# Editing a minibinder against a plant kinase domain

Our target is a protein kinase domain-containing protein from flowering plants (Mesangiospermae): MAYRKKIDTLSRVNHKNFVNLLGYCEEDEPFLRMMVFEYAPNGTLYEHLHVKEVEHLDWNTRIRIIMGIAYCLQYMNHELNPPVAHPSLQSSFIFLTDDYAAKIGDISFWTDIASKSKISSEDELEHSELSRLADSEMNVYSFGILLLEIISGMLPYSEEKGSLVNWAAQYLNDKRSISYMIDPTLKSFNNNELDIICEVIQDCIHLDSRQRPTMREVTYKLREVIAISPDAATPRLSPLWWAELEILSVEAT

Our starting point is this 67-residue minibinder: MSEEKRRKVRRRARRVEDALRAAGLDFEVTVDDNDDDDDVVMVVEFEIIGDDNLNKVMLVASALEDQ

Here is the predicted structure of the unmutated complex.
Amino acid sequence: MAYRKKIDTLSRVNHKNFVNLLGYCEEDEPFLRMMVFEYAPNGTLYEHLHVKEVEHLDWNTRIRIIMGIAYCLQYMNHELNPPVAHPSLQSSFIFLTDDYAAKIGDISFWTDIASKSKISSEDELEHSELSRLADSEMNVYSFGILLLEIISGMLPYSEEKGSLVNWAAQYLNDKRSISYMIDPTLKSFNNNELDIICEVIQDCIHLDSRQRPTMREVTYKLREVIAISPDAATPRLSPLWWAELEILSVEAT
Amino acid sequence: MSEEKRRKVRRRARRVEDALRAAGLDFEVTVDDNDDDDDVVMVVEFEIIGDDNLNKVMLVASALEDQ
């Protein structure tokens, strides 16, 4: 059931800032469910923000990643019919290409399973028909958290500091203080870009979900200051010839 | 994952290889196969070889039943 719904959704998504589904296969005896994805070579955004041994990202690279994610979410939420929301938007599901463009992955189902034992058996109970609208609003909220994570290099939650949102609140309300949130590994950053990102963060994490912007509005606001077009945010060496390469759907042999 | 399931996954991985070869791509294959019967996920990774092609293809197989 969950596999079929995932396949139906992923088959509708084709975006250069997304980890696209290339094929799938079902076997019943023995029971196996398989998916084939494109994949980006430079690991995850999580690793590049939080793992000390991994190459850190400079400001311009982080901005390009932010815009790639925003354009992909705008596409998923507003250009697909019906709209698509990512079930778990977080830095561990943002994959980085050879030239450090972002690709959003939707392999959380498999990743959670790979971390062992069964998980999320309660997912069906939490996902009613109304939750699909809420999923879009949660993507905006999660994007705000992700922006905080990207600019600060801090985890969304840690036992030492608690919630990143609560920690950031002391700085977000005072524009003179927002530079204190900046990841100390950054040698430089653009103040105008930081300002607009912080405004978007506050909009996205608004406690009243009805007051949150759409991803179209978020992207528009970011573009008022950040001069990275959709084409500039996509991988330069993207062999999206995958659209011409039909690698497998289910065929018995 | 049982040997029967691993064999099925490897058979499907060969179909991915055939598609990549038909597209004229060179690649290397890496299998994350621990031979642990408790593993419910198997990953096969296809690294595309070339000066201007650094992307990968990943086959993810799950034996977890949705019960």
């Amino acid at each position: 059931m969950a596999y079929r719904k995932k396949i139906d959704t992923l088959s509708r998504v084709n975006h250069k800032n997304f980890v696209n589904l290339l094929g799938y296969c079902e076997e019943d005896e023995p029971f196996l469910r398989m998916m084939v994805f494109e994949y980006a070579p430079n690991g995850t955004l999580y690793e590049h923000l939080h793992v000390k041994e991994v190459e850190h990202l400079d400001w311009n690279t982080r901005i390009r990643i932010i815009m790639g994610i925003a354009y992909c979410l705008q596409y998923m939420n507003h250009e697909l019919n019906p709209p698509v929301a990512h079930p778990s938007l977080q830095s561990s599901f943002i994959f980085l290409t050879d030239d450090y463009a972002a690709k959003i992955g939707d392999i959380s189902f498999w990743t959670d399973i790979a971390s062992k034992s069964k998980i999320s058996s309660e997912d069906e109970l939490e996902h009613s028909e109304l939750s699909r609208l809420a999923d879009s609003e949660m993507n905006v909220y999660s994007f705000g958290i992700l922006l905080l994570e990207i600019i600060s290099g801090m985890l969304p939650y840690s036992e030492e500091k608690g919630s990143l949102v609560n920690w950031a609140a002391q700085y977000l309300n005072d524009k003179r203080s927002i530079s204190y949130m900046i990841d100390p590994t950054l040698k430089s950053f653009n103040n105008n870009e930081l300002d607009i990102i912080c405004e978007v963060i506050q909009d996205c994490i608004h406690l009243d979900s009805r007051q949150r912007p759409t991803m179209r509005e978020v992207t528009y606001k970011l573009r008022e200051v950040i001069a990275i077009s959709p084409d500039a945010a996509t991988p330069r060496l993207s062999p999206l010839w995958w659209a011409e390469l039909e690698i497998l759907s289910v065929e018995a042999t | 994952m049982s040997e029967e399931k691993r064999r099925k996954v490897r058979r499907r991985a060969r179909r991915v290889e055939d598609a990549l070869r038909a597209a004229g791509l060179d690649f290397e294959v890496t299998v994350d196969d621990n031979d642990d019967d408790d593993d419910v996920v198997m990953v096969v990774e296809f690294e595309i070889i070339g000066d201007d092609n650094l992307n990968k293809v990943m086959l993810v197989a799950s034996a977890l039943e949705d019960q």

The binder's third strand pairs with a target strand through backbone hydrogen bonds to Arg33, Met35, Phe37 and Tyr39. Its first helix lies alongside, over the target's Pro30, Leu32, Met34 and Val36.

Every structure and binding verdict here comes from computation, not measurement. Each round edits the best design so far, which we call the reference.

## Round 1: L59H/E65D

Binder Leu59, in the third strand, rests on target Met34 and Val36, while Glu65, in the tail, meets target Phe31. Predicted binding by this variant trails the reference badly, and no reliable pose emerges. Histidine probably suits that greasy patch poorly, though we cannot separate the edits.

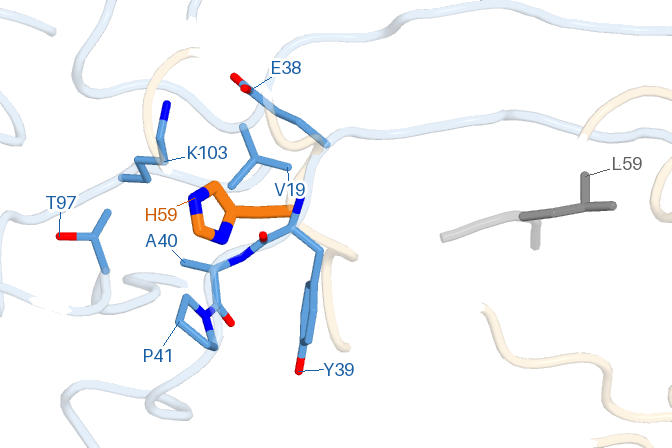
L59H laid onto the reference pose near target Tyr39 and Ala40, with the old side chain gray, the new one orange and target residues blue. These views use one predicted model apiece and draw its polar contacts as dashes; the text follows the consensus of the predictions, so the two can differ.

## Round 2: I48P

Ile48, in the binder's second strand, has no consistent target contact. With I48P, predicted affinity falls sharply and the pose becomes uncertain. Proline lacks a backbone NH, so it may disrupt the binder's own sheet.

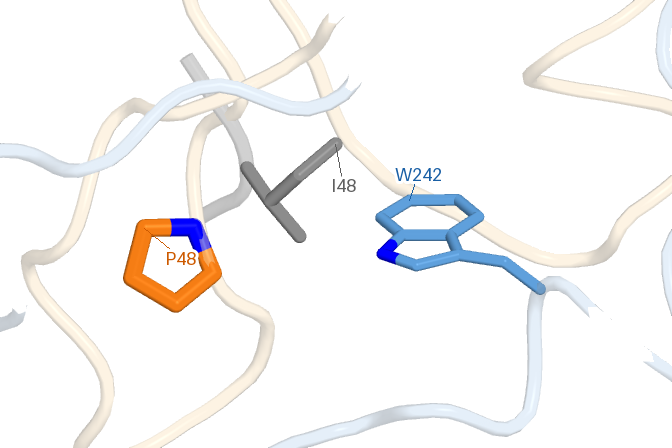
I48P laid onto the reference pose, near target Trp242.

## Round 3: V40T/V41F

Binder Val40, in a loop, grazes target Ile113; Val41, in the second strand, contacts Ile113 and Ala114. Bearing these substitutions, the binder is predicted to bind far less strongly, with no dependable placement. Added polarity or added bulk could be responsible.

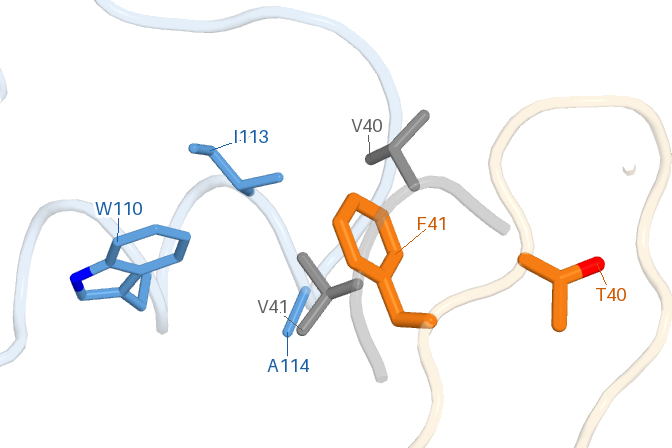
V40T/V41F laid onto the reference pose, beside target Trp110, Ile113 and Ala114.

## Round 4: R15Y/V60N

Arg15, in the binder's first helix, touches target Leu248. Val60, in the third strand, bonds to the backbone of target Met35 and leans on Trp110. Modelled binding strength seems far lower than for the reference, and the pose is unresolved. Asparagine, polar and a poor strand former, is a plausible but unproven cause.

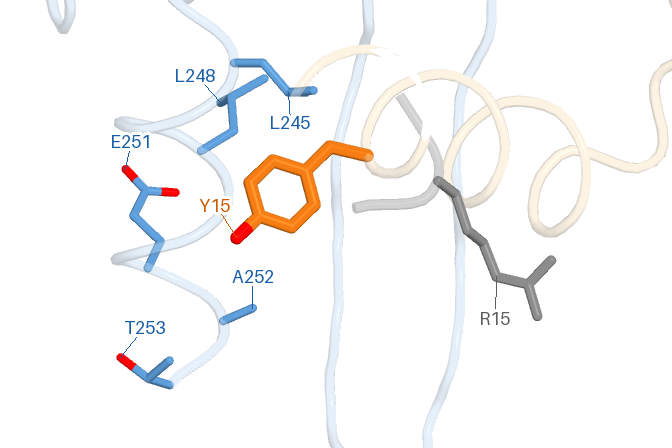
R15Y with target Leu245, Leu248 and Glu251.

## Round 5: L25V

Binder Leu25 occupies a loop without lasting target contact. For L25V, predicted binding is much lower, again without a trustworthy pose. The contacts do not explain this.

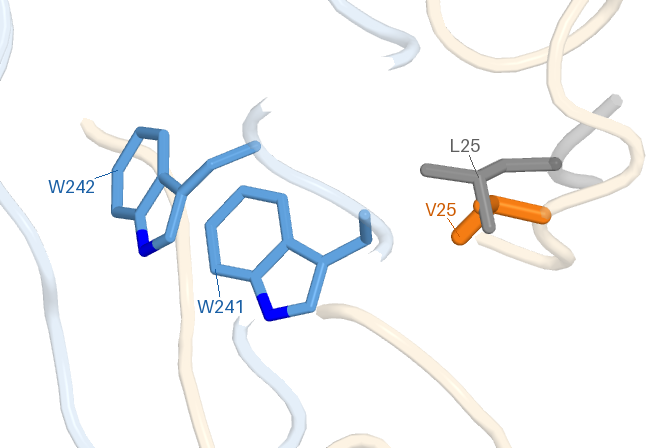
L25V near target Trp241 and Trp242.

## Round 6: N53L/L59Q

Binder Asn53, in a loop, touches target Pro239, and Leu59 covers target Met34 and Val36. Computed binding falls far behind the reference, leaving the pose in doubt. Both polar replacements for Leu59 accompany a collapse, suggesting that it needs to be hydrophobic, but neither comes alone.

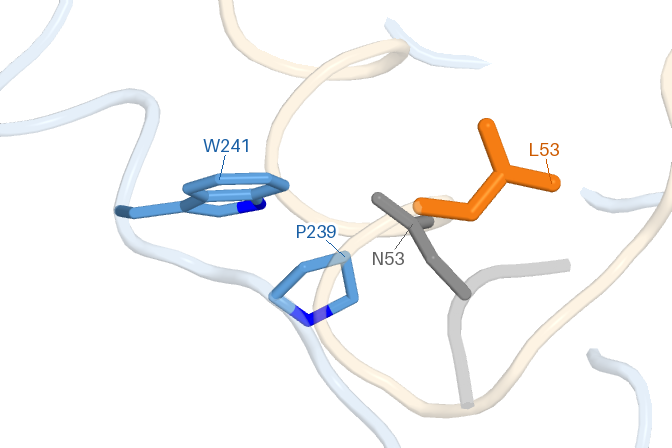
N53L laid onto the reference pose, near target Pro239 and Trp241.

## Round 7: R15S/E65M

We return to binder Arg15, against target Leu248, and Glu65, against target Phe31. With this pair, predicted affinity drops steeply and no convincing complex forms. Serine may give up useful reach and helix stability, although the individual effects are unknown.

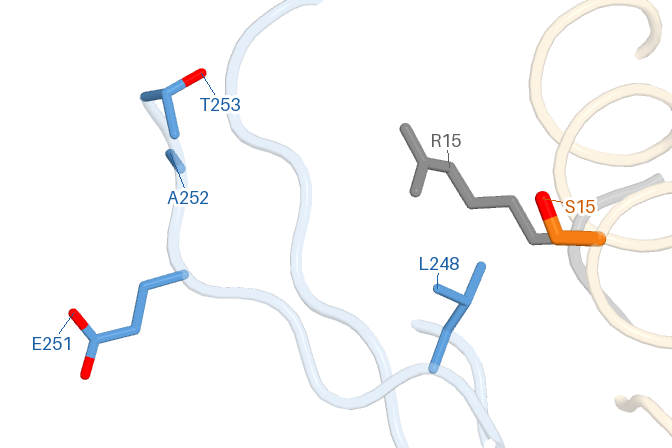
R15S with target Leu248, Glu251 and Ala252.

## Round 8: N53D

Here binder Asn53, beside target Pro239, changes alone. Bearing N53D, the binder is expected to bind far more weakly, and its position is uncertain. The shape hardly changes, so the negative charge or the lost hydrogen-bond donor may matter.

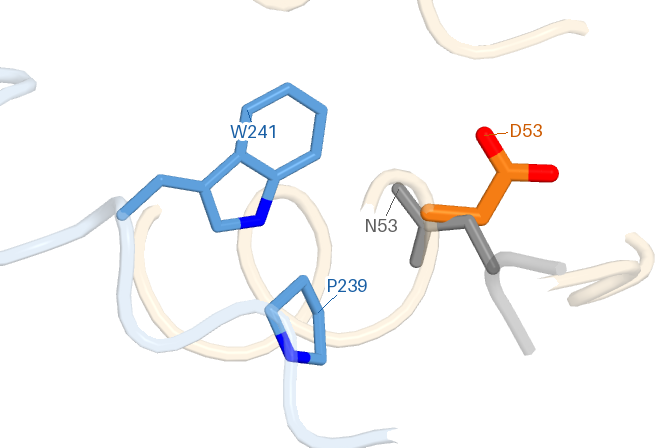
N53D laid onto the reference pose, near target Pro239 and Trp241.

## Round 9: V16I/L20E

In the binder's first helix, Val16 contacts target Val36 and Leu20 brushes target Leu245. Predicted binding seems much weaker than for the reference, with no settled pose. Crowding or a charge among nonpolar residues could explain it. With even mild edits unsettling it, the starting pose may simply be marginal.

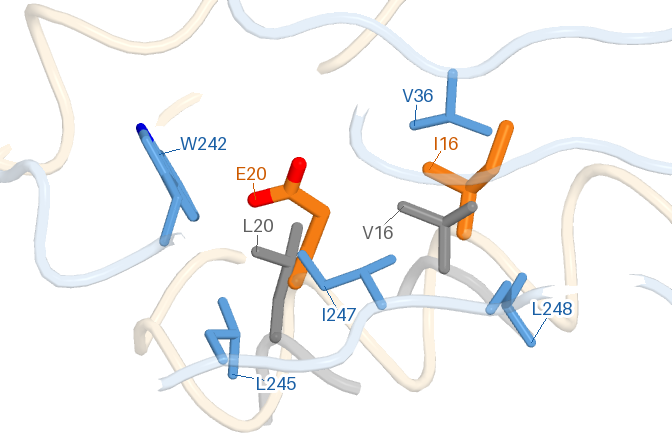
V16I/L20E laid onto the reference pose, near target Val36, Leu245 and Ile247.

## Round 10: R12F

Arg12, in the binder's first helix, lies against target Cys25 and Met34 and forms a salt bridge with Glu27. For R12F, predicted binding is higher, and this variant becomes the reference.

Phenylalanine gives up the salt bridge, keeps Cys25 and Met34, and adds target Tyr24, Val36 and Leu248. This patch is largely hydrophobic, so covering it with a ring is probably worth more than the charge pair.

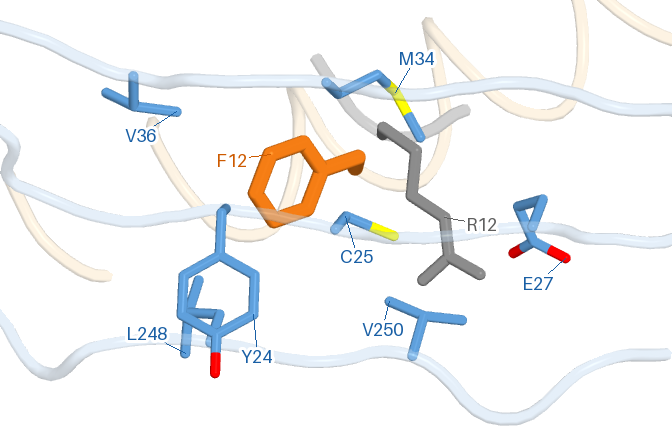
R12F among target Tyr24, Cys25, Glu27, Met34, Val36 and Leu248.

## Round 11: K5R/E65L

Binder Lys5, early in the first helix, rests on target Pro30 and Leu32, and Glu65 meets target Phe31. Predicted binding resembles that of the reference, which we keep. Arginine retains its neighbours and adds a hydrogen bond to the Phe31 backbone, while leucine only skims Phe31. These changes may be minor, or may cancel.

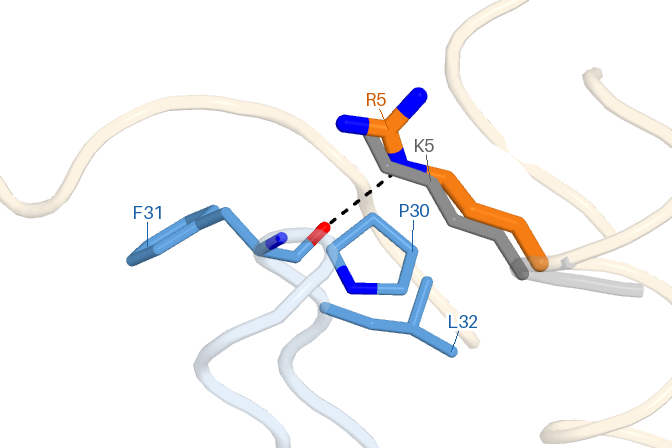
K5R beside target Pro30, Phe31 and Leu32.

## Round 12: L64K

Leu64, in the binder's tail, has only glancing contact with target Phe31. With L64K, computed affinity stays about where it was, and so does the reference. Lysine is equally peripheral, probably leaving its charge in water. Binder Asp66 gains contact with target Ala2 and a hydrogen bond to the Tyr3 backbone, without evident benefit.

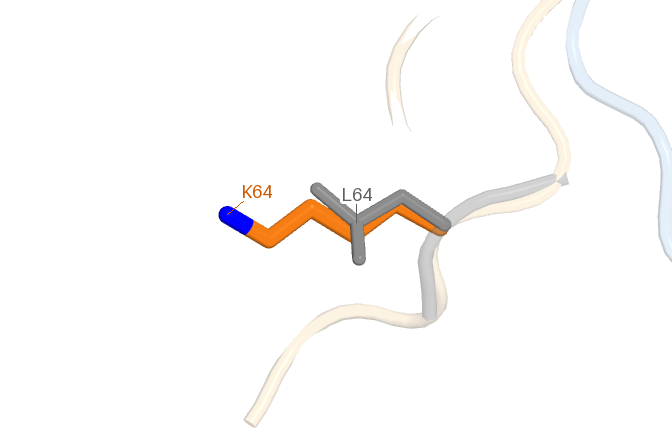
L64K, with no target residue close enough to be drawn.

## Round 13: V41L/S62M

Binder Val41 touches target Ile113. Ser62, in the third strand, bonds to the backbone of target Arg33 and contacts Phe109. Bearing these edits, the binder is predicted to bind less strongly, so we drop them.

Methionine keeps Ser62's contacts and reaches target Tyr3 and Met35, but Leu41 leaves Ile113 and merely grazes target Leu32. Elsewhere, the binder's strand and tail gain contacts, while its Met1 and Lys5 lose Leu32 and its Leu25 loses target Trp241. The extra bulk may shift the whole binder.

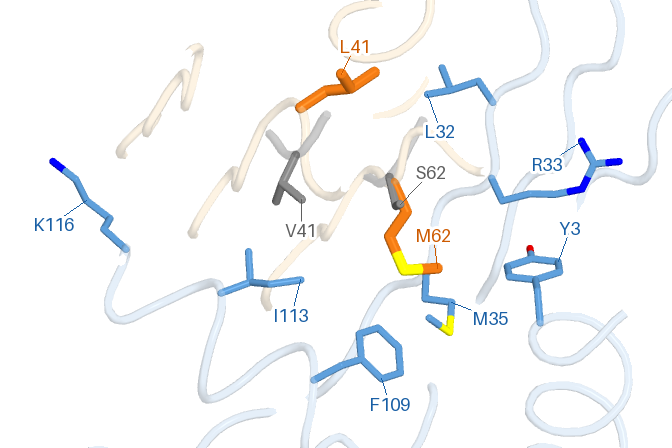
V41L/S62M with target Tyr3, Leu32, Met35, Phe109 and Ile113.

## Round 14: K5Y/E65K

Again we change binder Lys5, over target Pro30 and Leu32, and Glu65, beside target Phe31. Modelled binding strength seems level with the reference, which stands. Both replacements keep those contacts, although binder Val9 loses Leu32. These positions apparently tolerate varied chemistry, at least with Phe12 present.

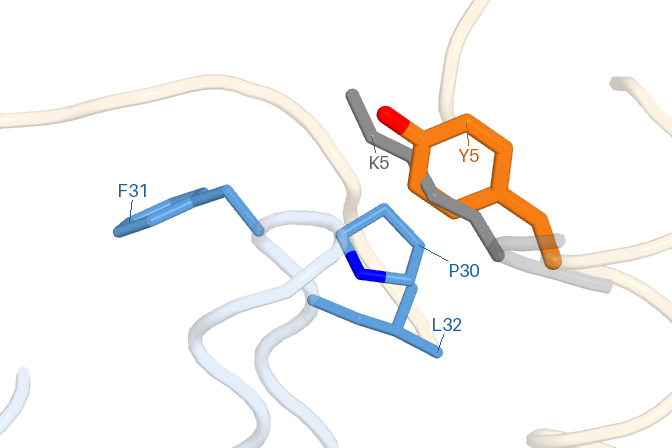
K5Y beside target Pro30, Phe31 and Leu32.

## Round 15: D52P/L54G

In the loop before the binder's third strand, Asp52 lightly touches target Asp98, Arg236 and Leu237, and Leu54 skims target Pro41 and Asp98. For D52P/L54G, predicted binding is higher, and both edits join R12F in the reference.

Pro52 only brushes Leu237 and target Pro239, and Gly54 keeps the same faint contacts. The gains lie elsewhere: binder Asp51 hydrogen-bonds to target Ser238, Ile48 reaches target Leu240, and Leu25 trades target Trp241 for Pro239. Binder Val16 loses target Val36. Rigid proline and flexible glycine may together reshape the turn, and removing a negative charge near Asp98 could also help.

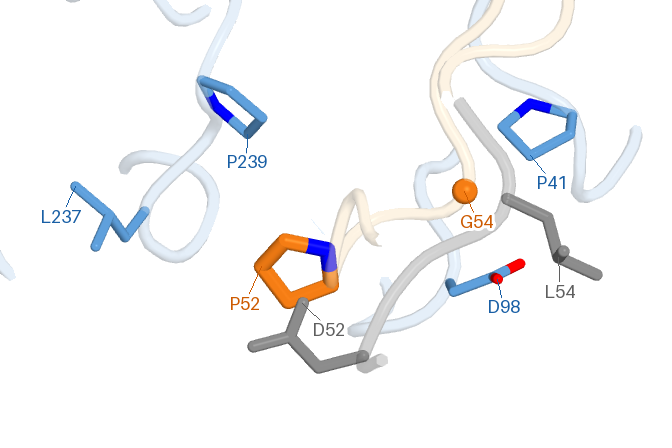
D52P/L54G near target Pro41, Asp98, Leu237 and Pro239.

## Round 16: N53A/D66E

Binder Asn53 now shares a backbone hydrogen bond with target Asp98, and lies against Arg236, bonding to its backbone. Asp66, in the binder's tail, grazes target Met1, Ala2 and Tyr3. Predicted binding resembles that of the reference, so neither edit is kept.

Ala53 preserves the Asp98 bond and exchanges Arg236 for target Thr97, while Glu66 just skims Ala2. Binder Val16 regains target Val36, and Ile48 loses target Leu240. In this loop, the asparagine side chain appears dispensable.

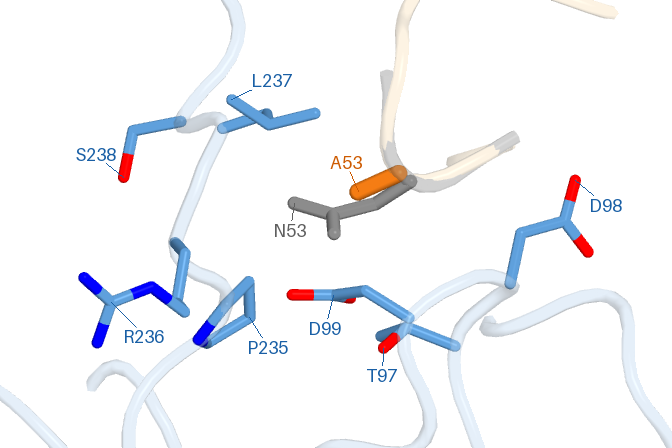
N53A near target Thr97, Asp98 and Arg236.

## The resulting design

The best design overall carries R12F/D52P/L54G: MSEEKRRKVRRFARRVEDALRAAGLDFEVTVDDNDDDDDVVMVVEFEIIGDPNGNKVMLVASALEDQ

Its interface is modelled with confidence, and its predicted binding is far stronger than the start's.

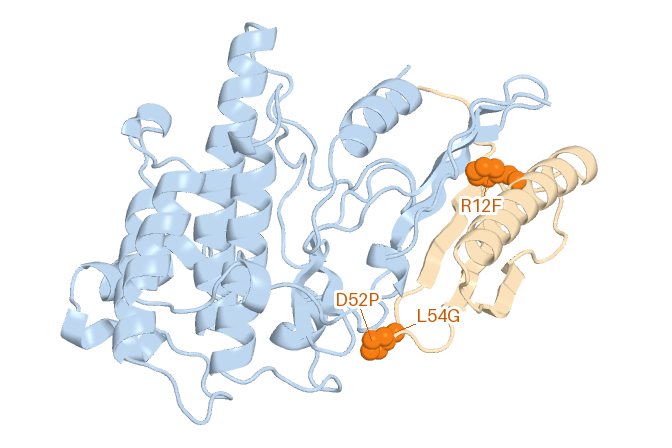
The whole final complex, with the target pale blue, the binder pale orange and the changed side chains as orange spheres.

## What this target wants

The predictions favor a binder strand that pairs with the target's through positions 56, 58, 60 and 62. Along it, they favor hydrophobic side chains: binder Leu59 over target Met34 and Val36, and Val60 against target Phe109 and Trp110.

The clearest single preference is for phenylalanine over arginine at binder position 12, covering target Tyr24, Cys25, Met34 and Val36. The predictions also favor Pro52 and Gly54 as a pair, with binder Asp51, Ile48 and Leu25 meeting target Ser238 to Leu240. Binder positions 5, 64 and 65 look permissive once Phe12 is present.

On the starting design, they disfavor proline at 48, valine at 25 and aspartate at 53. With less certainty, because those edits came in pairs, they argue against polar residues at 59 and 60, a charge at 20, replacing Arg15, and extra bulk at 41 or 62.